# Side-chain choices in a minibinder against a universal stress protein

Target, a universal stress protein: MSYQHLLVAVDGSPTADHAVNEATGLAQATGGRIRLLNVMDPLAHISGFERPEVYSQEVLPRLRQAGEALLHRTQERVAQSGVPVDTVLIENLDARVADLVVEHAKAWGADLIVLGTHGRRGLARVLMGSDAEQIARTAPVPVLLVRLPAGADGGAASA

Starting minibinder, 68 residues: HHLRRYILNLKVRRPDGTVAEYELIYPVPYPGEEDEEVEEEIERELTSEEIAEALERFTREQEEAAAQ

A model of the two together, with the target as the first chain:
């Protein structure tokens, strides 16, 4: 029985939201469950000259709260469809994002990883573009890439 | 040496006229050969059940081929 444990990477972007929607439909069809995964990248928002205590006391809690809020609202949306869903927040300290995703997929027993893509020119950093390619190249389980159609995101630039 | 992958590309036309693209990348336990790409283009909207069936059929076909 395939596709019972779907690991879905999320970052709050329209492409990730599209992937969550498609994964939800698949889980409904298979009777499977979803784990939503967010990888925090604290260095993406911080200069490198700050002291460690500023990072640990001021910045990291805010980033964690943001990741938790993203996962919570995404989980609520998925749960409305009746699909069993939980969440995992991973803090990226010194690893490739792709390695963290693949290791978690193995630890959790995922039988499918679901990722959103924005075609060849990705805009989001985490789990988009090159991260998605690295996951697909190295994952020991099937990877489903879901592309946001150009017409569906044509309004994002104008807004 | 490098991991061989079976790749299924699905292109689905939605009711609003846009094309949705899915790419299933299935890792193959037989390293050392080139990736094998399979494309299917479907000119109609698929339900989530139909998409799941297409992906599962592709997986089963690859597992059966590997067992030969």
């Amino acid at each position: 029985m395939s596709y019972q444990h779907l690991l879905v990477a999320v970052d709050g972007s329209p492409t990730a939201d599209h992937a969550v929607n498609e994964a939800t439909g698949l889980a409904q069809a298979t009777g499977g469950r979803i784990r939503l995964l967010n990888v925090m990248d604290p260095l993406a928002h911080i200069s490198g000259f700050e002291r460690p205590e500023v990072y640990s006391q001021e910045v990291l809690p805010r980033l964690r709260q943001a990741g938790e809020a993203l996962l919570h609202r995404t989980q609520e949306r998925v749960a409305q469809s009746g699909v069993p869903v939980d969440t995992v927040l991973i803090e990226n300290l010194d690893a490739r994002v792709a390695d963290l995703v693949v290791e978690h997929a193995k630890a959790w027993g995922a039988d499918l990883i679901v990722l959103g893509t924005h075609g060849r020119r990705g805009l989001a950093r985490v789990l988009m573009g090159s991260d998605a390619e690295q996951i697909a190249r190295t994952a020991p389980v099937p990877v489903l890439l879901v592309r946001l159609p150009a017409g569906a995101d044509g309004g994002a630039a104008s807004a | 040496h490098h991991l061989r992958r079976y790749i299924l590309n699905l292109k689905v036309r939605r009711p609003d006229g846009t094309v949705a693209e899915y790419e299933l990348i299935y890792p193959v336990p037989y390293p050392g050969e080139e990736d094998e790409e399979v494309e299917e283009e479907i000119e109609r909207e698929l339900t989530s059940e139909e998409i799941a069936e297409a992906l599962e059929r592709f997986t089963r076909e690859q597992e059966e081929a590997a067992a030969q």

The site centred on the target strand from Val143 to Arg147, which paired with the binder's second strand through backbone hydrogen bonds. The binder's helix lay against target Tyr3, Gly25, Leu26 and Ala29, and a binder loop covered target Pro140 to Pro142. Target Glu22 offered a charged partner beside this largely hydrophobic surface.

All structures and binding effects described here were computed, not measured.

## Step 1: Tyr22 to Asp

Binder Tyr22, on the second strand, hydrogen-bonded to target Glu22 and rested against it, Leu144 and Val146. According to the prediction, the Asp variant bound far worse than the starting design, which remained the current lead.

The variant could not be placed reliably on the target. Asp probably stripped cover from the hydrophobic patch while putting a negative charge beside target Glu22.

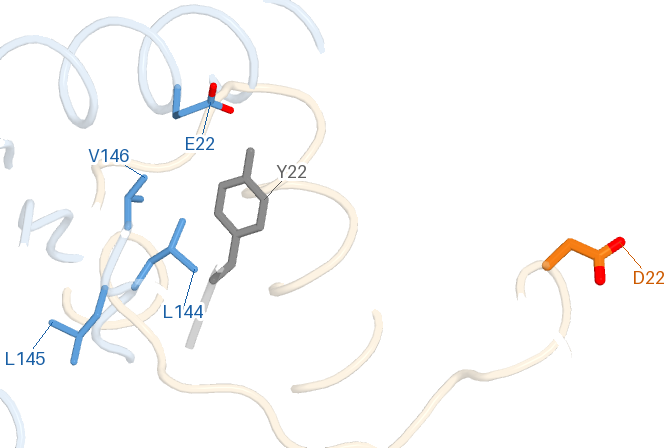
Tyr22 to Asp, overlaid on the earlier pose, with the old side chain gray, the new one orange, and target Glu22, Leu144, Leu145 and Val146 blue. Here and below, any dashes link polar atoms that lie close in one sampled model; some don't hold up in repeat predictions, and the text doesn't count them.

## Step 2: Leu3 to Phe

Binder Leu3, on the first strand, only grazed target Arg137. Compared with the current lead, the Phe variant was predicted to bind better, and it was carried forward.

Phe3 made no lasting contact with the target, so the interface did not explain the gain.

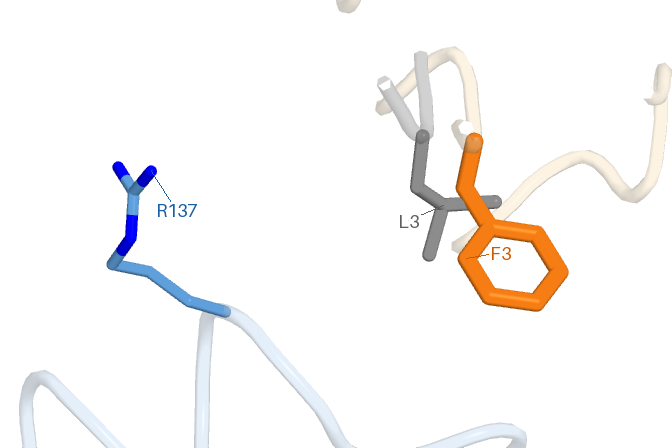
Leu3 to Phe, shown with target Arg137.

## Step 3: Ser48 to Tyr and Glu56 to Arg

Both positions lay on the binder helix. In the current lead, Ser48 had no consistent target contact, while Glu56 leaned on target Ser2 and Tyr3. The double mutant was predicted to outbind the lead and replaced it.

Tyr48 hydrogen-bonded to target Glu22 and covered Gly25 and Leu26, while Arg56 bonded to the backbone of target Thr30. Binder Arg5 also gained hydrogen bonds to the target backbone at Arg137 and Ala139. Longer side chains plausibly helped the helix reach the target, but neither mutation could be credited alone.

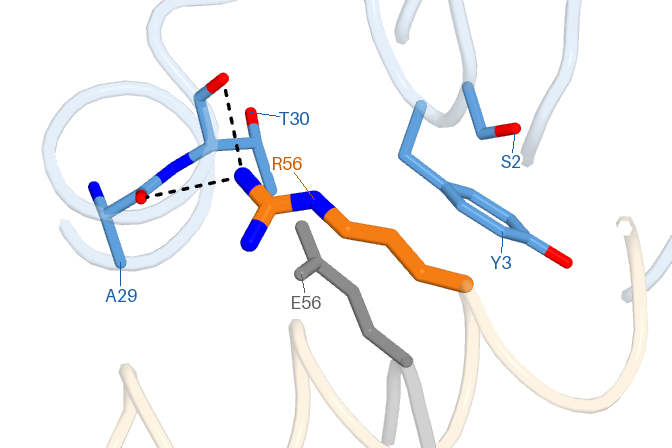
Glu56 to Arg, shown with target Ser2, Tyr3, Ala29 and Thr30.

## Step 4: Arg14 to Lys

Binder Arg14, on the first strand, formed a salt bridge with target Glu22. With Lys, computed affinity roughly matched the current lead, and Arg stayed.

Lys preserved the bridge, suggesting that either long, positive side chain could serve.

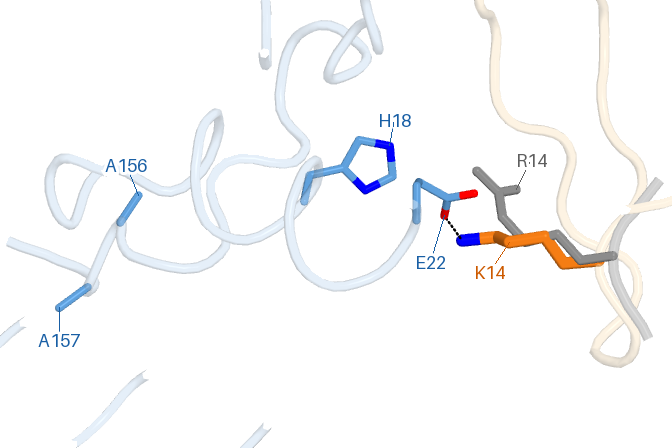
Arg14 to Lys, shown with target His18 and Glu22.

## Step 5: Ile51 to Ala

Ile51, on the binder helix, sat against target Leu26. The prediction had the Ala variant binding better than the current lead, and the mutation was kept.

Ala51 hardly reached target Leu26. Binder Tyr22 now met that leucine while Tyr48 left it, and binder Ala20 and Tyr48 settled against target Glu22. The smaller residue may have given its neighbours room to fit.

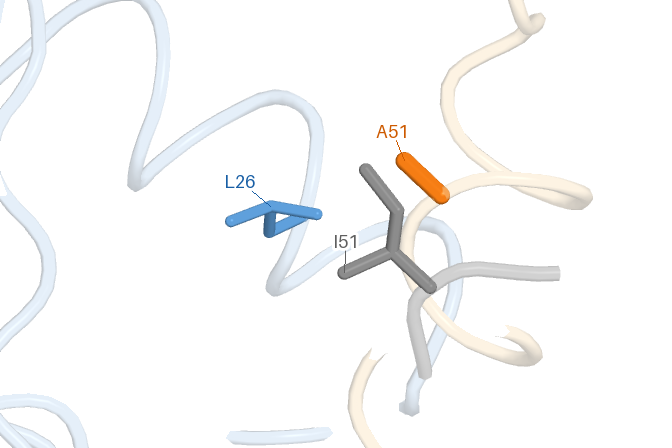
Ile51 to Ala, shown with target Leu26.

## Step 6: Glu49 to Leu

Glu49, also on the binder helix, just brushed target Ala29. The Leu variant's predicted binding was judged about equivalent to the current lead's, so it was set aside.

Leu made firmer contact with Ala29, but that small hydrophobic patch apparently offered little to gain.

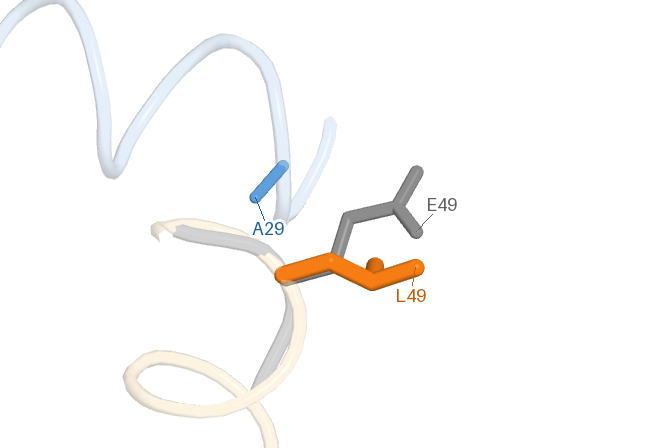
Glu49 to Leu, shown with target Ala29.

## Step 7: Glu23 to His

Binder Glu23, on the second strand, paired with the backbone of target Leu145, lay against that residue and formed a salt bridge with target Arg125. The binder with His was predicted to roughly match the current lead, which stayed unchanged.

His kept only the backbone pairing, suggesting that the main chain did the important work here.

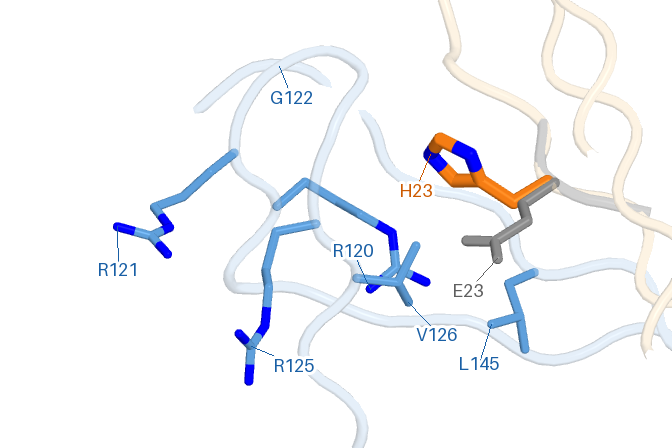
Glu23 to His, shown with target Arg120, Arg121, Arg125 and Leu145.

## Step 8: Leu55 to Met

Leu55, on the binder helix, touched target Tyr3 and Leu26. With Met, modelled affinity increased, and this variant became the current lead.

Met kept those contacts, reached target Leu144 and added a backbone hydrogen bond to target Tyr3. Its longer, flexible chain probably suited this hydrophobic cluster, despite losses elsewhere that included the bond from binder Arg56 to target Thr30.

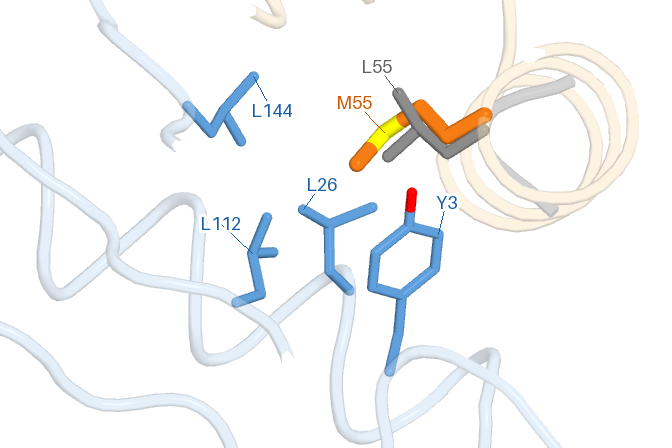
Leu55 to Met, shown with target Tyr3, Leu26, Leu112 and Leu144.

## Step 9: Arg14 to His and Tyr48 to Arg

Binder Arg14 bridged to target Glu22 and touched Leu148, while binder Tyr48 hydrogen-bonded to the same glutamate and lay over it and Gly25. According to the prediction, the double mutant bound worse than the current lead, and it was dropped.

His14 hydrogen-bonded to Glu22 but lost Leu148. Arg48 supplied a salt bridge to Glu22 but no longer lay against it. Moving the charge may have cost close fit, although the two effects could not be separated.

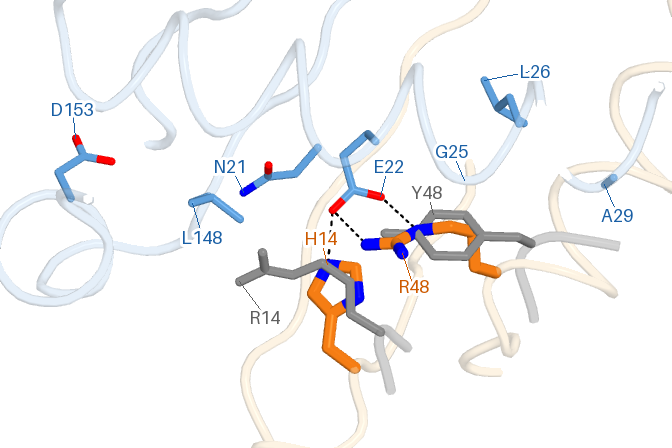
Arg14 to His and Tyr48 to Arg, shown with target Glu22, Gly25 and Leu148.

## Step 10: Glu21 to Gln

Binder Glu21, on the second strand, held target Arg147 by backbone pairing and a salt bridge, and lay alongside it and Pro149. Set against the current lead, the Gln variant had about equivalent predicted binding, and Glu was retained.

Only the backbone pairing survived, so the salt bridge appeared dispensable.

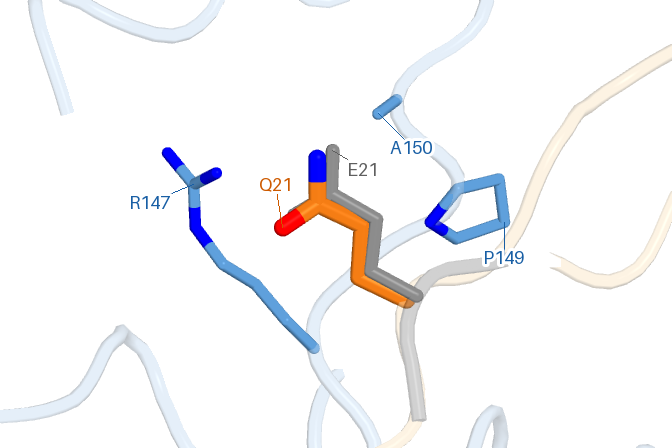
Glu21 to Gln, shown with target Arg147, Pro149 and Ala150.

## Step 11: Gly17 to Thr

Binder Gly17, at the start of the second strand, had no regular target partner. The binder with Thr was predicted to underperform the current lead and was not kept.

Thr found no partner either, and binder Pro27 lost its hold on target Pro140, Val141 and Pro142. The adjoining turn may have needed glycine's backbone freedom.

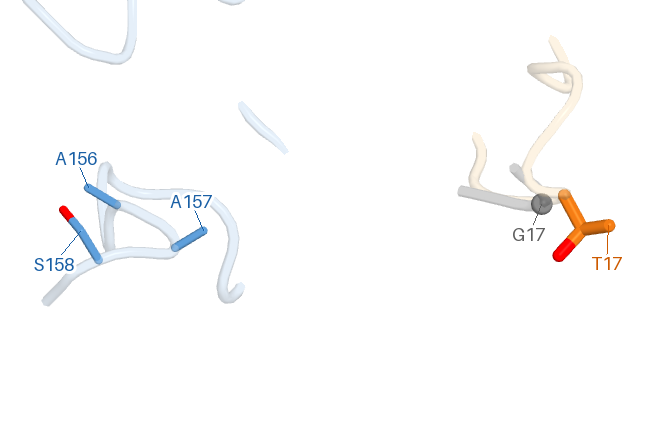
Gly17 to Thr, shown with target Ala156, Ala157 and Ser158.

## Step 12: Val12 to Tyr

Binder Val12, on the first strand, made only glancing contact with target Glu22. With Tyr, computed affinity fell far below the current lead's, so Val stayed.

Tyr engaged Glu22 no more closely, while binder Arg14 and Ala20 stopped nestling against it. The large ring probably crowded its neighbours.

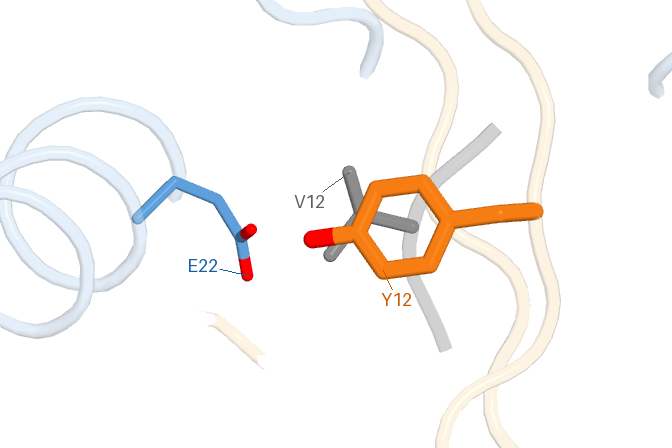
Val12 to Tyr, shown with target Glu22.

## Step 13: Glu21 to Phe

Binder Glu21 still had its backbone pairing and salt bridge with target Arg147, plus contact with Pro149. The prediction put the Phe variant's binding below the current lead's, and it was discarded.

Phe kept the pairing and touched both residues, but lost the bridge. Since Gln had lost it harmlessly, charge was an unlikely cause. The ring may instead have shifted the binder, whose Pro27 came away from target Pro140 to Pro142.

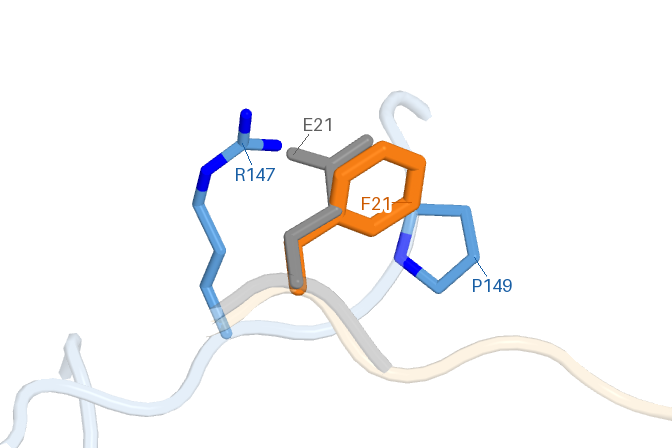
Glu21 to Phe, shown with target Arg147 and Pro149.

## Step 14: Arg5 to Ile and Ile25 to Tyr

Binder Arg5, on the first strand, now only skimmed target Ala136 and Arg137. Ile25, on the second, paired with target Val143 and touched Leu145. The double mutant's predicted binding was judged worse than the current lead's, and neither mutation was kept.

Ile5 met target Arg137, and Tyr25 added target Ala136 to the old contacts. However, binder Glu23 no longer lay against target Leu145, and binder Pro27 traded target Pro140 and Val141 for Arg137. Either mutation could have disturbed the fit.

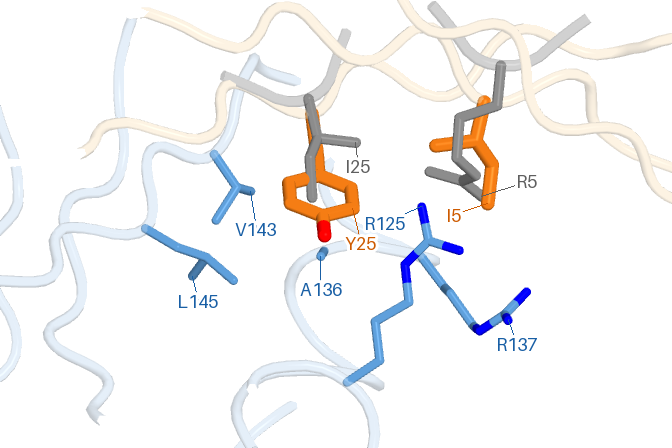
Arg5 to Ile and Ile25 to Tyr, shown with target Ala136, Arg137, Val143 and Leu145.

## Step 15: Asp16 to Val

Asp16 sat in the loop between the binder's strands, without a persistent target contact. The binder with Val was expected to underperform the current lead, so Asp remained.

Val also stayed clear of the target, and binder Pro27 lost target Pro142. The contacts explained little, though Asp generally suits tight turns better than branched Val does.

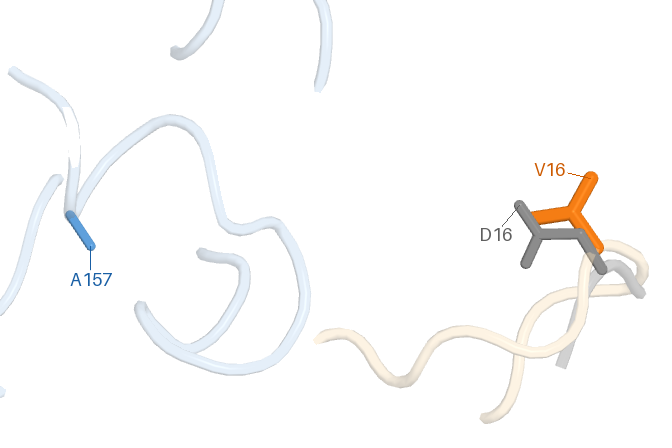
Asp16 to Val, shown with target Ala157.

## Step 16: Tyr48 to Trp

Binder Tyr48 hydrogen-bonded to target Glu22 and covered it and Gly25. With Trp, predicted affinity decreased relative to the current lead, and Tyr stayed.

Trp reproduced those contacts, leaving no clear local explanation. Its bulk may have nudged the binder, since Pro27 lost target Pro140 while new contacts formed elsewhere.

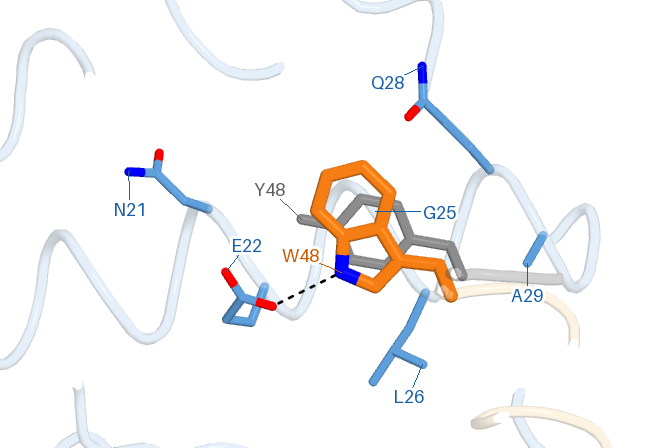
Tyr48 to Trp, shown with target Glu22, Gly25, Leu26 and Ala29.

## Step 17: Tyr22 to Arg

Binder Tyr22 hydrogen-bonded to target Glu22 and sat among target Leu26, Leu144 and Val146. According to the prediction, the Arg variant bound far worse than the current lead, and it was rejected.

Arg formed a salt bridge with Glu22, bonded to its backbone and still touched Leu144, but lost Leu26 and Val146. With both Asp and Arg faring badly, the ring's hydrophobic cover seemed to matter more than charge pairing.

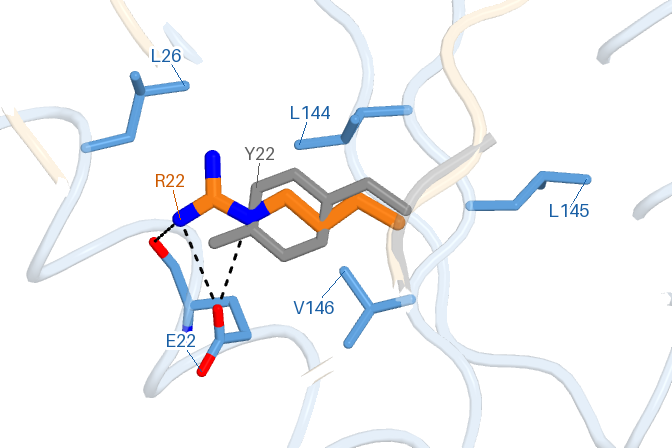
Tyr22 to Arg, shown with target Glu22, Leu26, Leu144 and Val146.

## The best design and what the target wants

The best design was the lead from step 8, combining Leu3 to Phe, Ser48 to Tyr, Ile51 to Ala, Leu55 to Met and Glu56 to Arg. It was predicted to bind far better than the start, with a confidently modelled interface.

Its sequence: HHFRRYILNLKVRRPDGTVAEYELIYPVPYPGEEDEEVEEEIERELTYEEAAEAMRRFTREQEEAAAQ

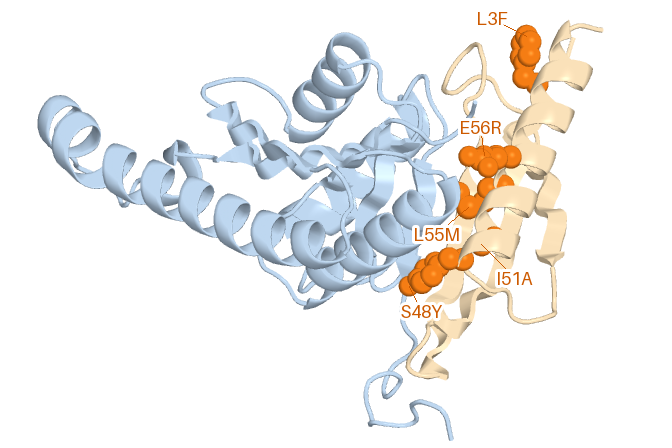
The whole complex, with the target pale blue, the binder pale orange and side chains that differ from the start as orange spheres.

The predictions favored a binder strand pairing through positions 21, 23 and 25 with target Arg147, Leu145 and Val143, where the salt bridges from positions 21 and 23 appeared optional. Binder Tyr22 supplied a ring for the hydrophobic patch and a hydrogen bond to target Glu22, which also suited Arg or Lys at binder position 14. On the binder helix, the favored set was small Ala51, flexible hydrophobic Met55, and Tyr48 together with Arg56. Binder Phe3 helped for unclear reasons.

The predictions disfavored charge at binder position 22, bulky rings at 12 and 21, enlarging Tyr48 to Trp, and branched replacements for Asp16 or Gly17. Many of the poorer variants also loosened binder Pro27 from target Pro140 to Pro142, so that contact appeared worth protecting even when a mutation lay far away.